# A nanobody against a phosphohistidine phosphatase

An arginine stands out on one helix of the phosphohistidine phosphatase from Thalassobaculum, offering a positive charge on a long, partly hydrocarbon stalk. Beside it lie small alanines and a valine, and the starting nanobody is modelled across this surface. All structures and binding effects here come from computation, with no laboratory measurement behind them.

Target sequence: MITLHLMRHAKSDWDGGEADHDRPLAPRGERAAAAMAVYCRQQGIAPDFVLCSSARRTRDTLEILRAGLPEGVPVETTRDIYMASAAQLVARLKSIPVRARVALVIGHNPGMEDAVGLLTGAGVGVKFPTCALATLEAASGWAALAPKGADLRRFITPKDLV

Starting nanobody: QVQLVESGGGLVQAGGSLRLSCAASGSIFIIIAKGWYRQAPGKQRELVAVIRFLGSKYYADSVEGRSTISSDNAKNTVYLQLSSLKPEDTAVYYCNAEAVPLSPKVRLEDYWGQGTQVTVSS

This is the structural model for those sequences.
Amino acid sequence: MITLHLMRHAKSDWDGGEADHDRPLAPRGERAAAAMAVYCRQQGIAPDFVLCSSARRTRDTLEILRAGLPEGVPVETTRDIYMASAAQLVARLKSIPVRARVALVIGHNPGMEDAVGLLTGAGVGVKFPTCALATLEAASGWAALAPKGADLRRFITPKDLV
Amino acid sequence: QVQLVESGGGLVQAGGSLRLSCAASGSIFIIIAKGWYRQAPGKQRELVAVIRFLGSKYYADSVEGRSTISSDNAKNTVYLQLSSLKPEDTAVYYCNAEAVPLSPKVRLEDYWGQGTQVTVSS
């Protein structure tokens, strides 16, 4: 049994002239990430492994989110999931360490939304906004993740928390 | 509840410096932005400086180059160093924090201190 939390990064700022990879969070995105950090702590969302896209907006989201996560959780930051397709994302998820039981992945759309659809067969059925969290459970290990091999257990957005 | 307490105000001669402090206390989960506003007699309250959780800073034009905002996360404290003070800097300085308190519901709210008087004599 493994648990996969998929989070889309918080809202980023388009006005600064930075390259896409280096765009910072907007203040509204920072507030949304803070709300999700509180949610994670209150609901006991306790990953033992974090996979974070190398983009600034995903790393910034994680930095705020840490206030609600277990201290000292291992983090891997990788370009492999920067703007990844669902197929690329799922392929990378198969390499999550076998010892990890609960992973949090912070990445980008449309890959995040599409990966939930691929892994659950049904998806979330609605828009996947910035900073939303989907929780999936699979009886398999990471290497055996497959289409329709996971169940959607939770989908929560910052708007649901206010 | 979240409380903000300013200190460091007072009377100073033009050209002098002051360091304002604001300590946040209470049941706080996270402070995502904190900073300083001021209000001179007969004027509207104006932003002076803000520092965000991720470290970005903003200064009003009137104090840019003469002010430094910093924070001490271990003490939940934000500082404003003002130098080259002018009589027009005379105002009540208010601490502001955008924060989430520890509570059953997620509520991101603005909190304000009671203010500290800064008076710059010529």

Residues are numbered sequentially along each chain, not by an antibody scheme. The arginine is target Arg31. Each variant is compared with the parent, meaning the best design so far, and every replacement is in the nanobody.

## The loops over the helical face

The first variant changes phenylalanine 29 to alanine in CDR1 and proline 104 to arginine in CDR3. Phe29 lies against target Ala37, Val38, Arg41 and Ala67, while Pro104 only grazes target Gln42. Computed binding is essentially unchanged, and the parent stays. Ala29 reaches only Val38, and Arg104 still just brushes Gln42. Binder Ile30 gains contact with target Ala34 and Ala67, which may offset the missing ring.

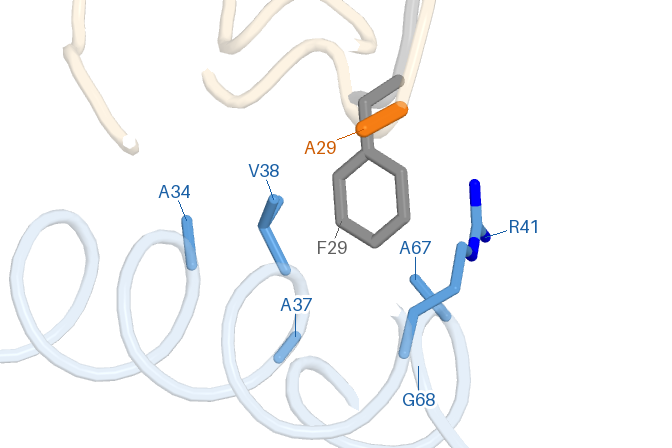
Phenylalanine 29 to alanine near target Ala37, Val38, Arg41 and Ala67, with the old side chain gray, the new one orange and target residues blue. Only one of the repeated predictions is pictured each time, with dashes for its possible hydrogen bonds; a bond that most other predictions lack is treated as absent in the text.

## Around target Arg31

Next comes leucine 108 to phenylalanine, at a CDR3 position resting on target Arg31. This variant is predicted to bind far more tightly and becomes the parent. Phe108 touches the same arginine, and a flat ring probably suits its stalk and planar charged group better than a branched chain does. Elsewhere, binder Ile30 meets target Ala34 and Ala67, and binder Leu102 meets target Arg41.

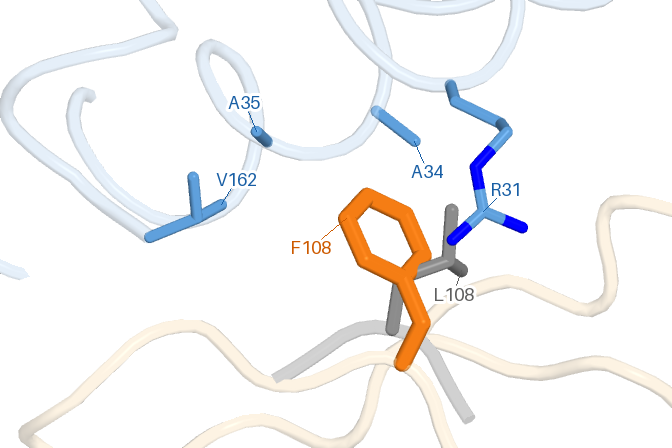
Leucine 108 to phenylalanine beside target Arg31, Ala34, Ala35 and Val162.

Changing phenylalanine 108 to glutamate swaps the ring on target Arg31 for a negative charge. Computed binding goes down, so Phe108 stays. Glu108 does form a salt bridge with Arg31, and binder Val106 gains a backbone hydrogen bond to target Leu161, but binder Val100 leaves target Val38. An exposed ion pair competes with water, and here it seems worth less than aromatic packing.

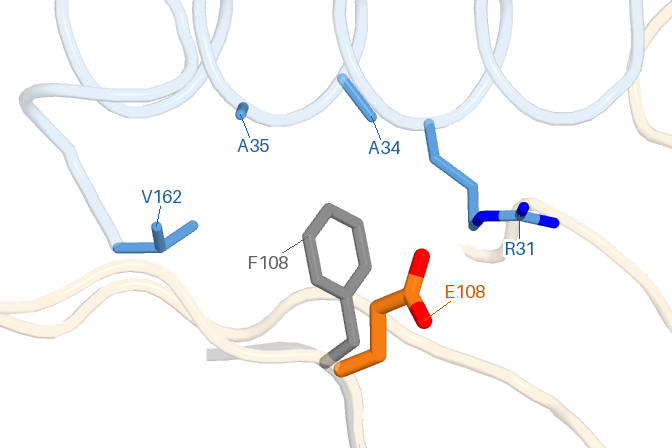
Phenylalanine 108 to glutamate beside target Arg31, Ala34, Ala35 and Val162.

In CDR1, isoleucine 31 to valine is paired with isoleucine 32 to leucine. Binder Ile31 has no lasting contact, while Ile32 leans on target Arg31. The pair is expected to help, and both replacements carry forward. Val31 also stays clear of the target, but Leu32 spreads across target Glu30, Arg31 and Ala34. Leucine branches farther from the backbone, which may improve the fit, although neither replacement is tested alone.

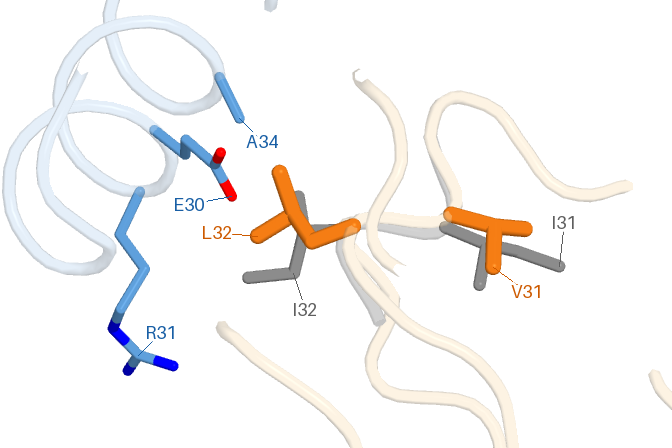
Isoleucine 32 to leucine and isoleucine 31 to valine, with target Glu30, Arg31 and Ala34.

## The rim and the alanine patch

Leucine 102 to aspartate alters a CDR3 residue lying against target Arg41. The variant performs about like its parent in silico and is not kept. Asp102 makes a salt bridge with Arg41, but binder Ile30 loses target Ala34 and Ala67, and binder Leu32 loses target Glu30. The gain and losses may cancel.

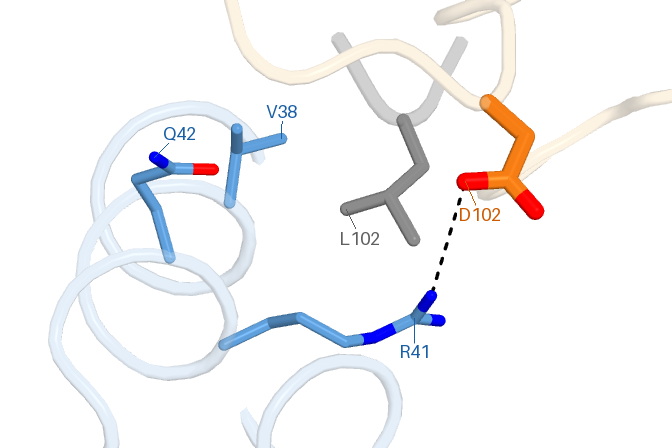
Leucine 102 to aspartate near target Val38, Arg41 and Gln42.

Tyrosine 58 to lysine changes a CDR2 residue with no persistent target contact. This variant outperforms the parent in silico and takes its place. Lys58 makes no persistent contact either, so the contacts leave the gain unexplained.

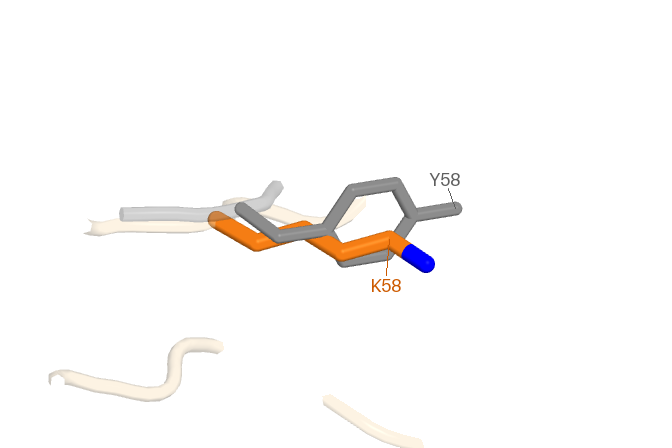
Tyrosine 58 to lysine, with no target residue near enough to draw.

Another variant combines isoleucine 30 to leucine with serine 56 to arginine. Ile30 sits on target Ala34 and Ala67, whereas Ser56 in CDR2 has no regular partner. Predicted binding holds level, and the parent remains. Leu30 only skims target Ala34, Ile64 and Ala67. Arg56 forms a salt bridge with target Asp13, touches Pro24 and hydrogen bonds to the Leu25 backbone. Several packing contacts elsewhere disappear, and the new ones bring no net benefit.

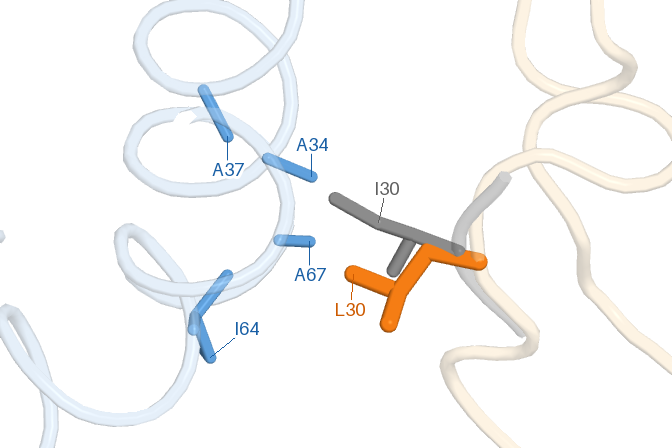
Isoleucine 30 to leucine near target Ala34, Ala37, Ile64 and Ala67.

## CDR3 near target Val38 and Gln42, and the flanking loops

Leucine 102 to aspartate now comes with valine 106 to isoleucine. In this parent, Leu102 touches target Arg41 and Gln42, and Val106 nestles against target Ala35, Val38 and Leu161. Computed binding hardly moves, so neither is adopted. Asp102 again pairs with Arg41 while CDR1 loses packing. Ile106 keeps all of valine's partners, suggesting room for a slightly larger hydrophobic group.

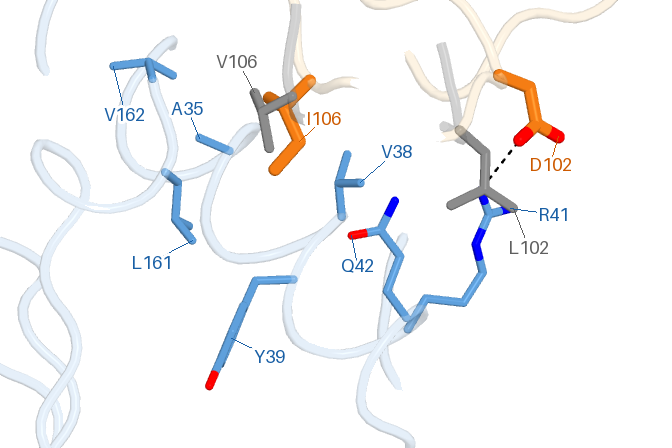
Valine 106 to isoleucine and leucine 102 to aspartate, with target Ala35, Val38, Arg41, Gln42 and Leu161.

Serine 103 to threonine modifies a residue that makes a backbone hydrogen bond with target Gln42. The replacement is expected to be neutral, and serine stays. Thr103 preserves the bond, which presumably has little use for an extra methyl group.

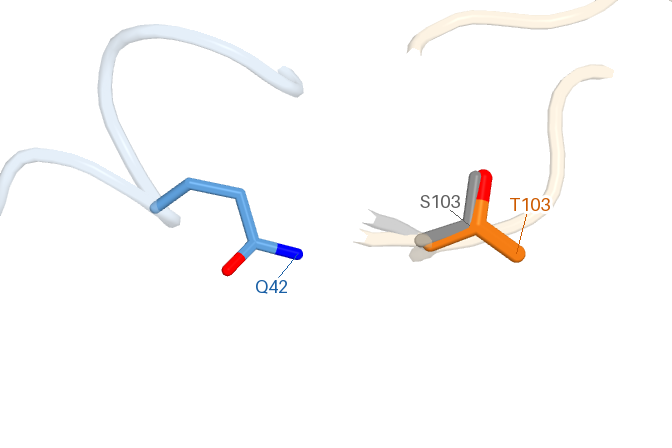
Serine 103 to threonine beside target Gln42.

Isoleucine 30 to leucine is then joined with leucine 102 to aspartate. The old residues touch target Ala34 and Ala67, and target Arg41 and Gln42, respectively. In silico the variant ties with the parent, which is retained. Leu30 keeps only Ala34, Asp102 pairs with Arg41, and binder Leu32, Val100 and Val106 each lose a partner. A salt bridge again appears to be traded for packing.

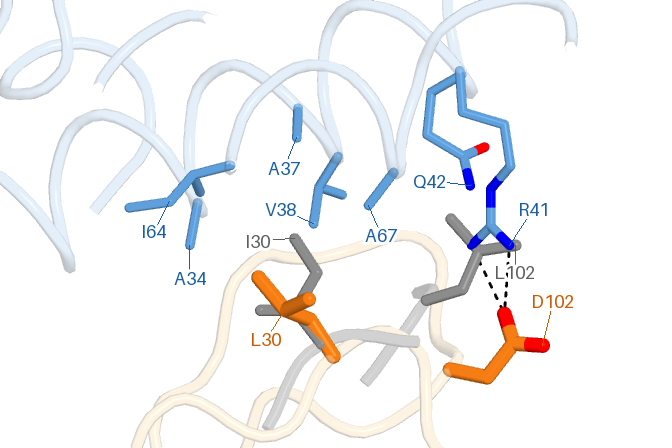
Isoleucine 30 to leucine and leucine 102 to aspartate, with target Ala34, Arg41, Gln42 and Ala67.

Serine 103 to isoleucine and valine 106 to lysine together alter the residue bonded to target Gln42 and the one against target Ala35, Val38 and Leu161. The variant is predicted to bind far more weakly and is dropped. Neither new residue holds a stable contact, and CDR1 packing also thins. A charged lysine probably suits this nonpolar patch poorly, but the bulkier Ile103 could share the blame.

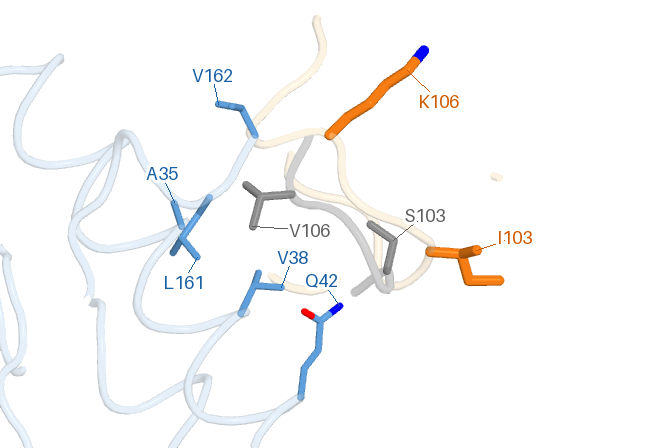
Valine 106 to lysine and serine 103 to isoleucine, with target Ala35, Val38, Gln42 and Leu161.

Leucine 102 to aspartate is tried alone on the current parent, where the leucine touches target Arg41 and Gln42. No real change in binding is predicted, and leucine remains. The Arg41 salt bridge returns and binder Pro104 gains a backbone hydrogen bond to Gln42, but Ile30 and Leu32 lose contacts as before. The two chemistries seem about equivalent here.

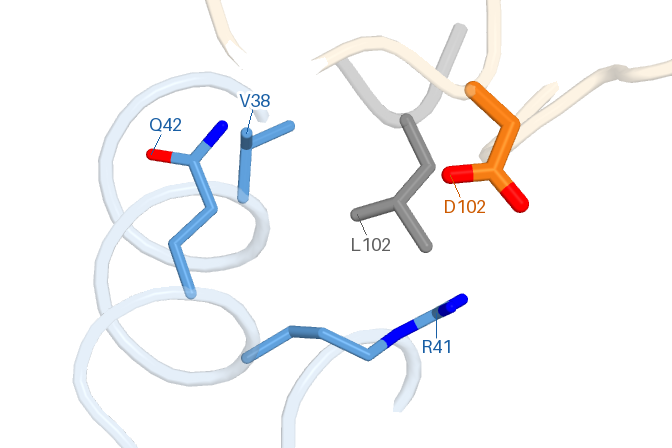
Leucine 102 to aspartate beside target Val38, Arg41 and Gln42.

Leucine 32 to lysine accompanies leucine 102 to histidine. Leu32 covers target Glu30, Arg31 and Ala34, while Leu102 meets target Arg41 and Gln42. Computed binding falls sharply, and the parent stands. The complex cannot be modelled reliably, so no new contacts can be described. Repulsion between Lys32 and target Arg31 is plausible, though the effect of His102 cannot be separated out.

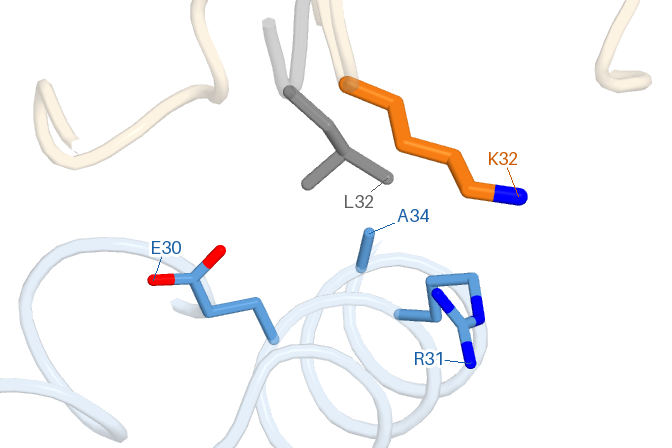
Leucine 32 to lysine, with target Glu30, Arg31 and Ala34.

Serine 56 to arginine, by itself, lengthens a residue with no regular target contact. Predicted binding stays about the same, and the replacement is left out. Arg56 again reaches target Asp13, Pro24 and the Leu25 backbone. The cost of ordering and dehydrating a flexible side chain may consume what those contacts offer.

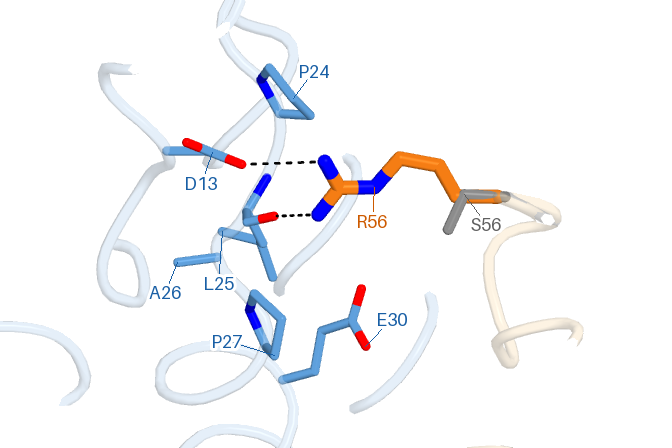
Serine 56 to arginine near target Asp13, Pro24 and Leu25.

Serine 103 to glycine removes the side chain from the residue bonded to target Gln42. It is expected neither to help nor to hurt, so the parent is kept. Gly103 maintains the backbone hydrogen bond, suggesting that the serine hydroxyl is dispensable.

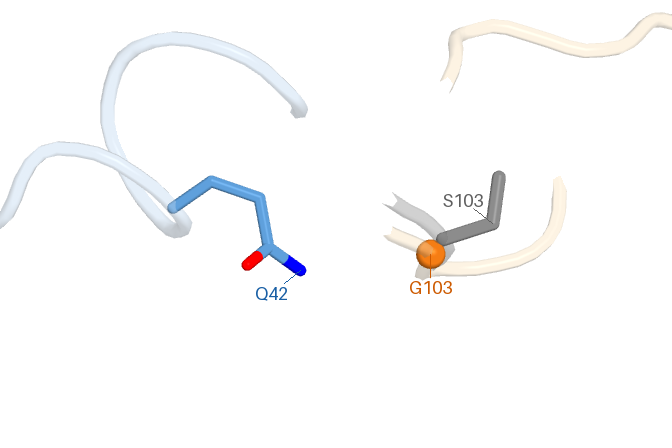
Serine 103 to glycine beside target Gln42.

## The whole interface

The best design carries isoleucine 31 to valine, isoleucine 32 to leucine, tyrosine 58 to lysine and leucine 108 to phenylalanine. It is predicted to bind far more tightly than the starting nanobody, with a confidently modelled interface.

Final nanobody: QVQLVESGGGLVQAGGSLRLSCAASGSIFIVLAKGWYRQAPGKQRELVAVIRFLGSKKYADSVEGRSTISSDNAKNTVYLQLSSLKPEDTAVYYCNAEAVPLSPKVRFEDYWGQGTQVTVSS

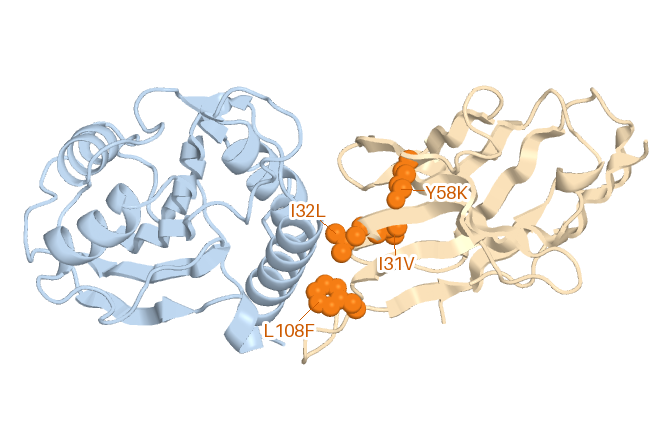
The final complex, with the target pale blue, the binder pale orange and side chains that differ from the start as orange spheres.

The predictions favor surrounding target Arg31 with an aromatic ring at binder position 108 and a leucine at 32, while binder Glu98 supplies the salt bridge. Valine or isoleucine at 106 suits target Ala35, Val38 and Leu161. Binder Phe29 and Ile30 cover the alanine patch, although both tolerate change in the variants tried. In CDR2, Arg52 pairs with target Glu30, and Phe53 and Leu54 lie on target Glu63 and Ile64, but these positions are untested.

At 103, serine, threonine and glycine all preserve the bond to target Gln42. Lysine at 58 is favored for no evident reason, while added salt bridges from 56 or 102 bring no predicted gain. The predictions argue against glutamate at 108 and, less certainly because each comes with a second replacement, against lysine at 32 or 106.